The target was a bacterial WGR domain-containing protein, or possibly one domain of it. Its site combined one face of a helix with neighbouring strands and loops rich in hydrophobic side chains.

Target sequence: MSPEPICLRFENVTPPHRKFYEVEVELSLFYPKRLVRRWGRIGARRPRSIRMVMSDPSELARQIGLIAQRRRQHGYQTVVEVRLPVIEASAA

The starting design was a helical minibinder of 94 residues: MSKKEKKFEKLDKIANSILLAQVVLLYLIFTGKISSKKAKKQFKKIKKNVEKFLKLVRNAKELSEKEKKAYIKAMEKRFKIFKKAFEKLIKEME

Computed backbone of the complex, before any changes:
């Protein structure tokens, strides 16, 4: 599997708990879209992870937006933001 | 890796980038991080890239006709869904 994920990362570095929260989207032309959520202590070897299957791109985008809002409400800072990709149809 | 497998990998990477752009654009609209004017510009870019992808698939000598039809059908279906979602959101912005 090789979809390029959307990666959005939040961190709350307020002592004594240093925590992160990540969102990735696994995209495939032939298979349902998957939303992957990971969280835990910064530097943890085995952070928690949940995968959710979503087929509707607008619902997927809405869920990412709601997650981002909730993380900021809980004192997380965005350290990796979602960006529009550069699409190179004739990559050499 | 065979020439055919390398071609599939290349096409899948391009397709996934297009699908990613679709989701990101909808996300930017939902979160208010893009203007209506800029969103329409990005939609046109995505549409152009879908057209380029379809042309690459049609011209791919490594693929059977069945494989080409599968890629074309899948991308056209995904773009149709994306276009409907985009048009609804843009109407609500304006």
């Amino acid at each position: 599997m090789s979809p390029e994920p959307i990666c959005l990362r939040f961190e709350n570095v307020t002592p004594p708990h240093r925590k992160f929260y990540e969102v990735e989207v696994e995209l495939s032309l032939f298979y349902p879209k998957r939303l992957v959520r990971r969280w835990g202590r910064i530097g943890a070897r085995r952070p928690r992870s949940i995968r959710m299957v979503m087929s509707d791109p607008s619902e997927l985008a809405r869920q990412i937006g709601l997650i981002a809002q909730r993380r900021r409400q809980h004192g997380y800072q965005t350290v990796v933001e979602v960006r529009l990709p550069v699409i190179e149809a004739s990559a050499a | 890796m065979s020439k055919k497998e390398k071609k599939f990998e290349k096409l899948d990477k391009i397709a996934n980038s297009i699908l990613l752009a679709q989701v990101v654009l909808l996300y930017l609209i939902f979160t208010g991080k893009i203007s209506s004017k800029k969103a329409k510009k990005q939609f046109k870019k995505i549409k152009k890239n879908v057209e380029k992808f379809l042309k690459l698939v049609r011209n791919a000598k490594e693929l059977s006709e069945k494989e080409k039809k599968a890629y074309i059908k899948a991308m056209e279906k995904r773009f149709k869904i994306f276009k409907k979602a985009f048009e609804k959101l843009i109407k609500e912005m304006e």

All structures and outcomes here were computed rather than measured, and real binding may differ. Each step made substitutions in the template, the best binder up to that point.

The first step combined N49G and Y71F, after which the binder was predicted to bind about as before. In helix 3, Phe71 lay against target Leu29 and Phe30 just as tyrosine had, suggesting that the hydroxyl was dispensable. In helix 2, Gly49 gave up most of the contact with target Ile87, but binder Ile46 now met that residue. The template was kept.

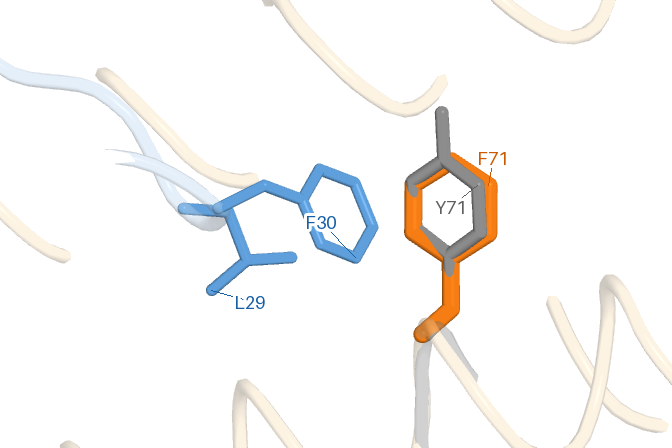
Y71F beside target Leu29 and Phe30, with the old side chain gray, the new one orange and target residues blue. Dashes in these pictures mark polar contacts in a single prediction; some don't hold up in repeat predictions, and the text doesn't count them.

With Q42E and Y71K, the modelled binder held the target far less firmly. Binder Gln42 had rested on target Leu84, and binder Tyr71 on target Leu29 and Phe30. The variant could not be placed reliably. Both substitutions brought charge to hydrophobic contacts, and either could have been responsible.

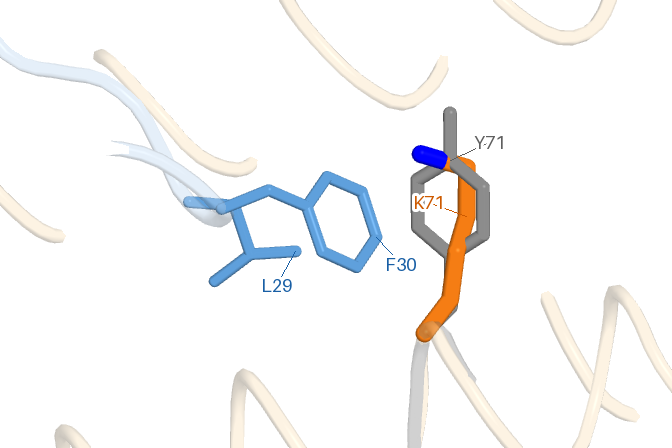
Y71K laid onto the template's pose, near target Leu29 and Phe30.

With A15S and I18L, the binder appeared in the prediction to bind much less tightly. In helix 1, Ala15 had touched target Leu29 and Ile18 had touched target Ile87. No dependable complex emerged, so the cost of a polar hydroxyl at one position could not be separated from that of altered branching at the other.

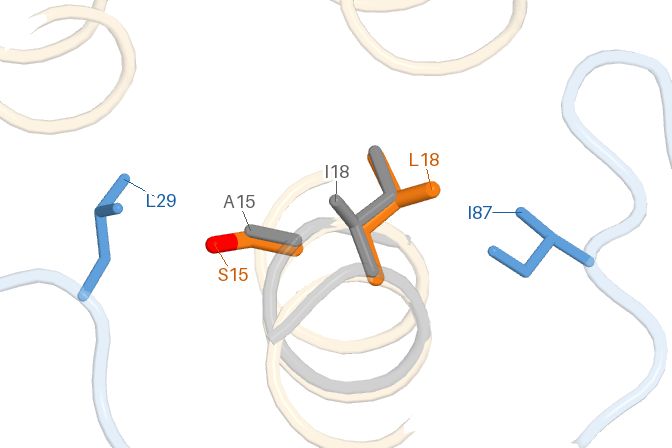
A15S and I18L laid onto the template's pose, with target Leu29 and Ile87.

The pair I14F and Y27S brought a predicted loss of affinity. Binder Ile14 had met target Ala89, while binder Tyr27 had spanned target Ala61, Ile64, Gly65 and Val82. Serine is probably too small to cover that patch, although the variant's placement was uncertain and the bulkier Phe14 may have contributed.

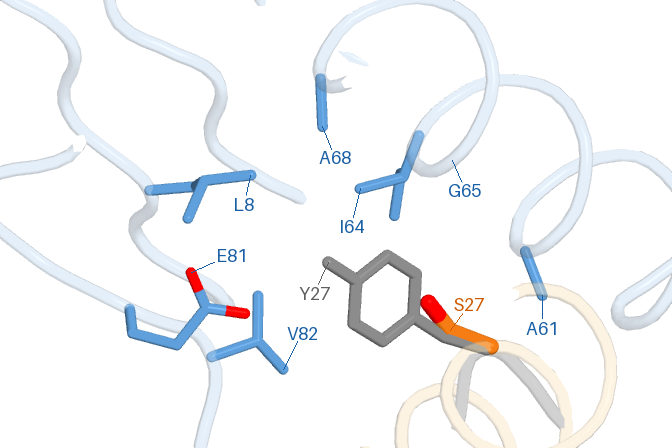
Y27S on the template's pose, facing target Ala61, Ile64, Gly65 and Val82.

Judged against the template, F30Q with R78Y conferred greatly diminished predicted binding. Binder Phe30 had leaned on target Arg62, and binder Arg78 had hydrogen-bonded to the backbone of target Ser28, Leu29 and Tyr31. Without a trustworthy structure, this step alone could not show whether losing the ring or the hydrogen bonds mattered more.

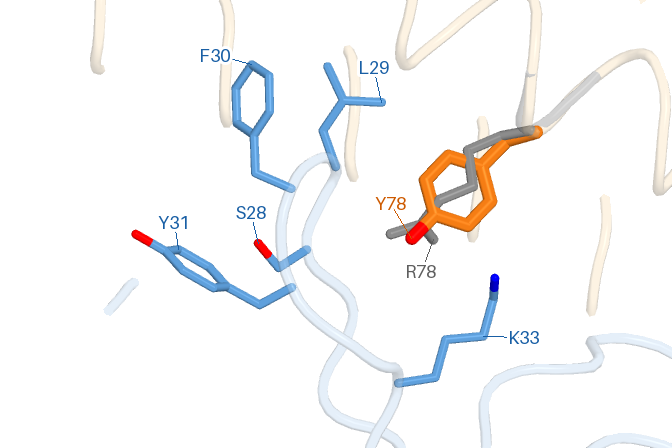
R78Y on the template's pose, beside target Ser28, Leu29, Tyr31 and Lys33.

N16L and L26Q yielded a binder expected to grip the target far less firmly. Binder Asn16 had contacted target Pro3, and binder Leu26 had covered target Pro57 and Ser58. One substitution removed a polar amide and the other put one into a packing contact, but the variant had no well-defined pose to distinguish their effects.

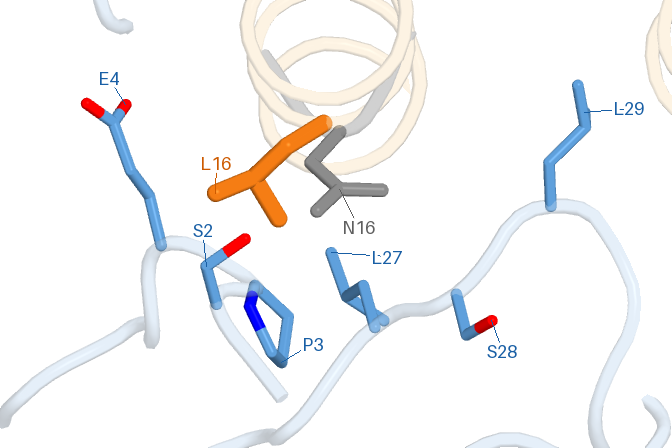
N16L on the template's pose, near target Pro3, Leu27 and Ser28.

After A74V alone, the binder was predicted to bind far more loosely. Its Ala74 had sat against target Leu29 and Phe30, and the variant found no convincing placement. Valine branches right beside the backbone, so it may have crowded this target loop or destabilised the binder's third helix.

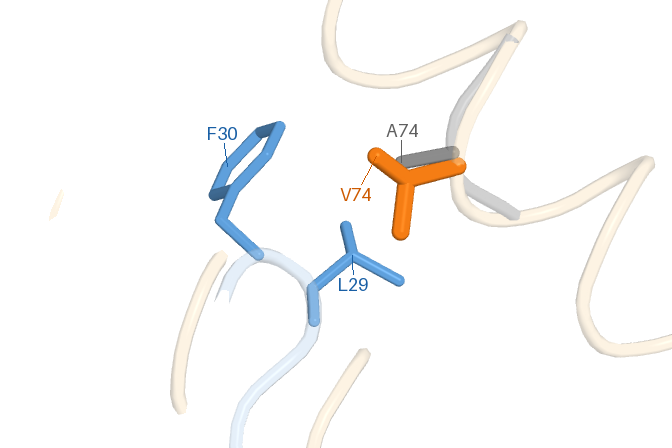
A74V on the template's pose, against target Leu29 and Phe30.

With R78Y alone, the modelled binder held the target more firmly. Despite its hydrogen bonds to the target backbone, binder Arg78 had put a positive charge close to target Lys33. Tyrosine instead hydrogen-bonded to that lysine and nestled among target Leu29, Asp56 and Pro57. Relief of repulsion and broader packing plausibly explained the gain, and this variant became the template. The result also implicated F30Q in the earlier loss, since nothing else separated the two variants.

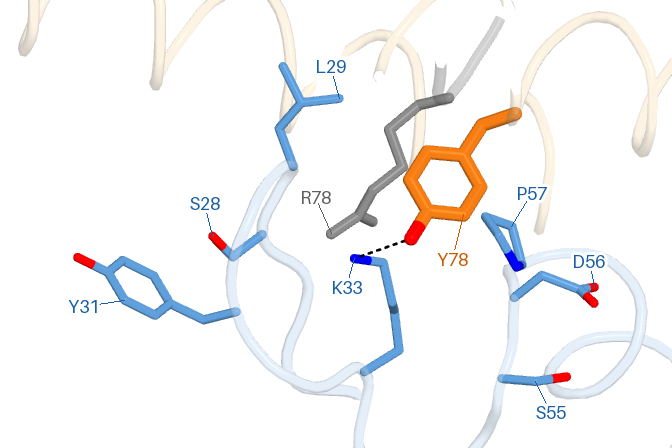
R78Y among target Leu29, Lys33, Asp56 and Pro57.

With Y27D and F53H, the computed binder appeared to bind far less tightly. In the template, Tyr27 lay across target Leu8, Ile64, Gly65 and Val82 and hydrogen-bonded to target Glu81, whereas binder Phe53 only grazed target Leu29. A short carboxylate facing hydrophobic residues and a glutamate was the likelier cause, though it was not tested alone and the new pose was unreliable.

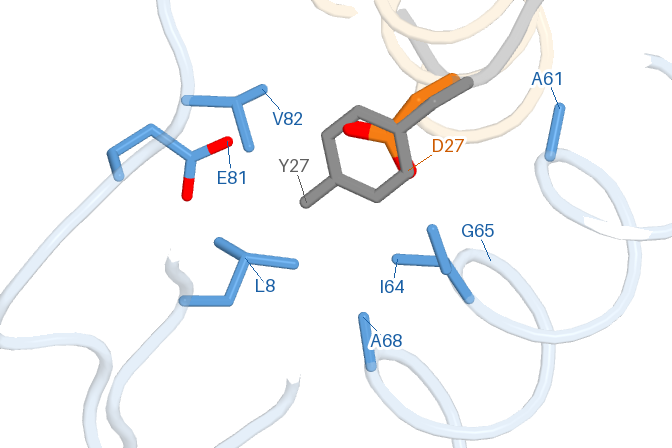
Y27D on the template's pose, with target Leu8, Ile64, Glu81 and Val82.

S17Q together with F30Y brought a predicted gain in affinity. Binder Ser17 had touched target Pro3; the longer glutamine reached target Ile87 and hydrogen-bonded to the backbone of target Glu88. At binder position 30, phenylalanine had by now shifted to target Gly65 and Leu66, whereas tyrosine settled on target Ala61 and Arg62. Either the added reach or the reseated ring could have helped, and both substitutions entered the template.

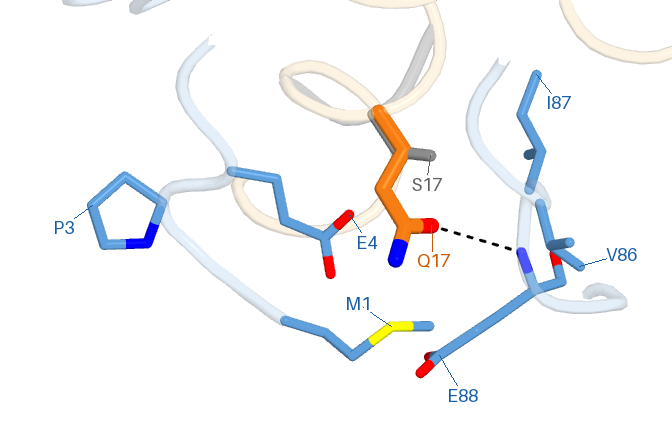
S17Q with target Pro3, Ile87 and Glu88.

Judged against this template, Q22N conferred essentially no change in predicted binding. Binder Gln22 had merely brushed target Pro57, and the shorter asparagine made no lasting contact. Neighbouring residues gained some contacts and lost others, as might be expected around a peripheral position. The substitution was not retained.

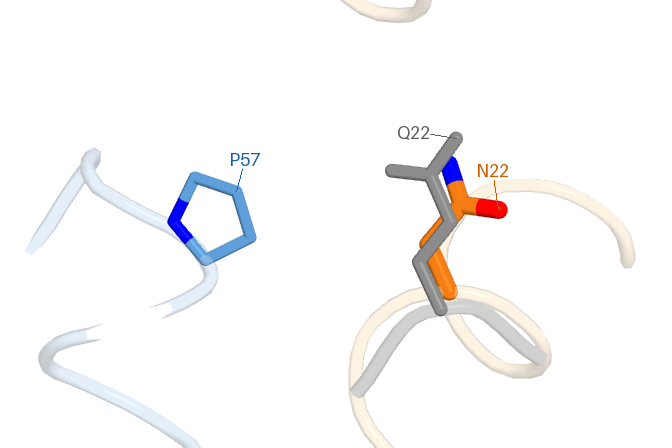
Q22N near target Pro57.

L19G yielded a binder predicted to grip much less firmly. Its Leu19 had pressed against target Leu29, but glycine only skimmed target Leu27. Binder Val23 also lost contact with target Leu27, binder Met75 left target Leu29, and binder Tyr78 lost its hydrogen bond to target Lys33. The leucine thus seemed to support a whole cluster of contacts, and glycine may also have loosened helix 1.

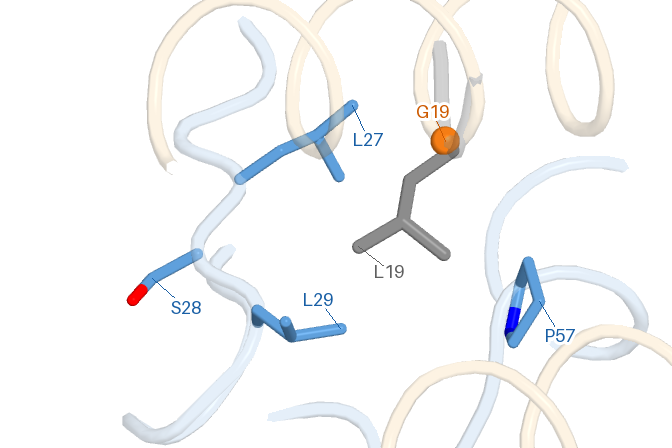
L19G beside target Leu27, Ser28, Leu29 and Pro57.

After A15V and A74F, the binder was expected to bind far more loosely. Both alanines had touched target Leu29, and Ala74 had also touched target Phe30. The binder now adopted a different pose, in which its Val15 had no stable partner and its Phe74 retained only target Leu29. Branched or rigid bulk probably fitted poorly around this loop, though the two effects were not separated.

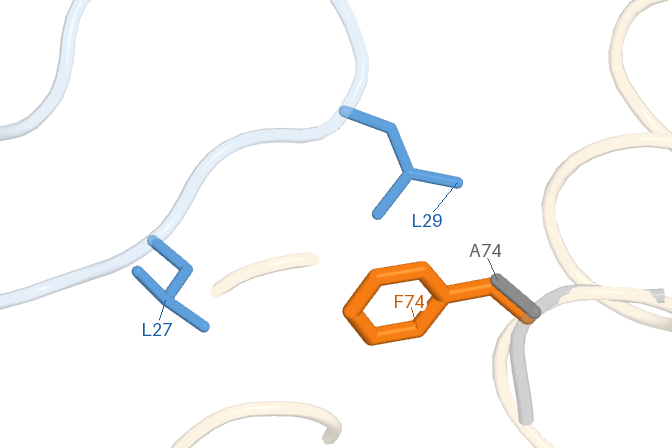
A74F with target Leu27 and Leu29, the previous binder laid onto the new pose.

With Y30K and N49D, the modelled binder held the target far less firmly. Binder Tyr30 had rested on target Ala61 and Arg62, and binder Asn49 on target Ile87. Lysine may have been repelled by the arginine, while aspartate would have brought charge to a hydrophobic contact. The variant's placement was too uncertain to favor either explanation.

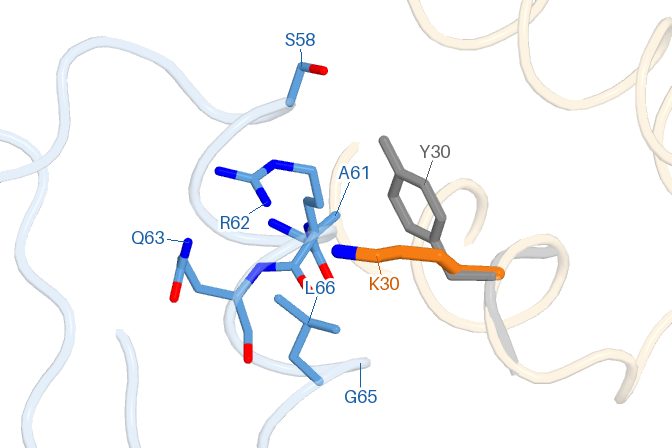
Y30K on the template's pose, near target Ala61, Arg62, Gly65 and Leu66.

With E9A and A74E, the binder appeared in the prediction to bind more tightly, and it became the template. The contacts did not explain why: binder position 9 made no consistent target contact in either form, and Glu74 met target Leu29 and Phe30 as alanine had. Ala9 may have stabilised helix 1. Position 74 evidently could accept a larger residue, perhaps because glutamate is flexible and unbranched near the backbone.

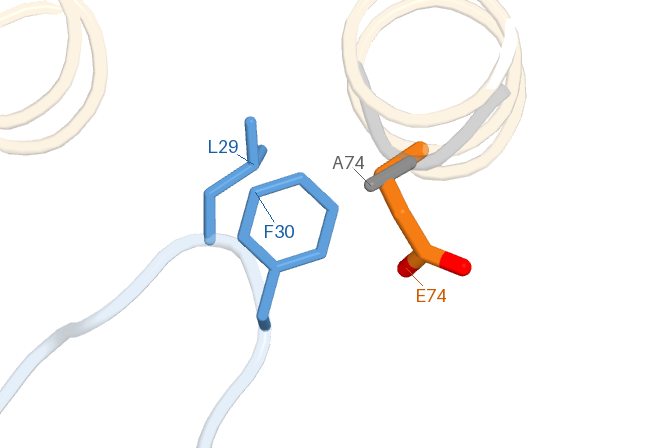
A74E against target Leu29 and Phe30.

N16D with T31V left predicted affinity about unchanged. Binder Asn16 had hydrogen-bonded to the backbone of target Leu27, whereas aspartate lay against target Pro3. Binder Thr31 had only grazed target Gly65 and Ala68; valine made fuller contact with Gly65, while binder Tyr27 lost its hydrogen bond to target Glu81. Gains and losses may have cancelled, and the template was kept.

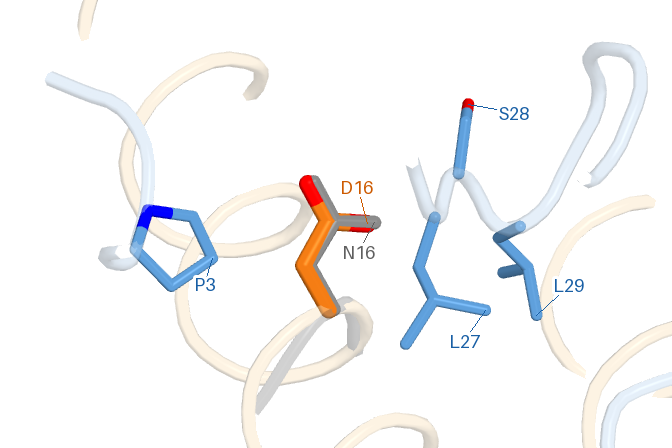
N16D, from the variant with T31V, near target Pro3 and Leu27.

Judged against the template, N16D with E94Q conferred no appreciable change in predicted binding. Binder Asp16 again exchanged the backbone hydrogen bond for contact with target Pro3, and the binder's terminal residue had no persistent partner in either form. That hydrogen bond therefore seemed replaceable. Neither substitution was retained.

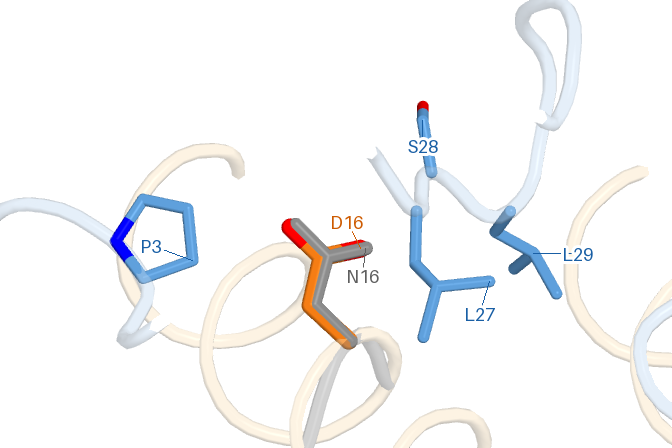
N16D, from the variant with E94Q, near target Pro3 and Leu27.

The best design overall carried E9A, S17Q, F30Y, A74E and R78Y. It was predicted to bind far better than the starting design, with a confidently modelled interface.

Final sequence: MSKKEKKFAKLDKIANQILLAQVVLLYLIYTGKISSKKAKKQFKKIKKNVEKFLKLVRNAKELSEKEKKAYIKEMEKYFKIFKKAFEKLIKEME

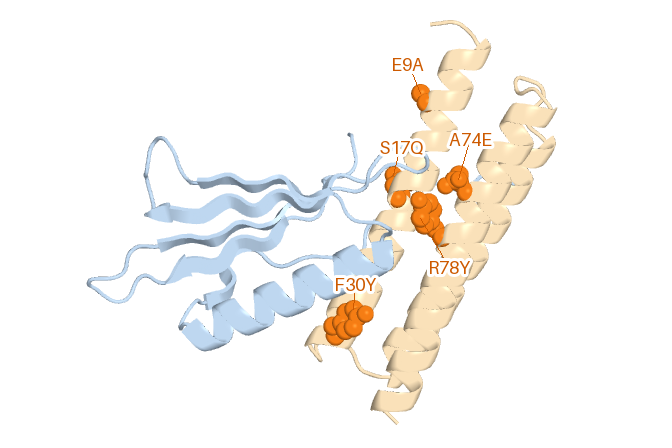
The final complex, with the target pale blue, the binder pale orange and the side chains that differ from the start as orange spheres.

For this target, the predictions favored a largely hydrophobic face on the binder's first helix, with Leu19 against target Leu29, Tyr27 across the patch around target Ile64 and Val82, and an aromatic ring at position 30 beside target Arg62. Binder Leu20, Val23 and Val24 filled out this face but were never varied, and Gln17, introduced together with Tyr30, added a hydrogen bond at its edge. On helix 3, the predictions favored Tyr78 over a positive charge near target Lys33, accepted tyrosine or phenylalanine at position 71, and accommodated alanine or flexible glutamate at 74.

They most clearly disfavored glycine at binder position 19, glutamine at 30 and valine at 74. Paired substitutions also argued, less conclusively, against replacing Ala15, putting a short polar residue at 27, lysine at 30 or 71, or a rigid ring at 74.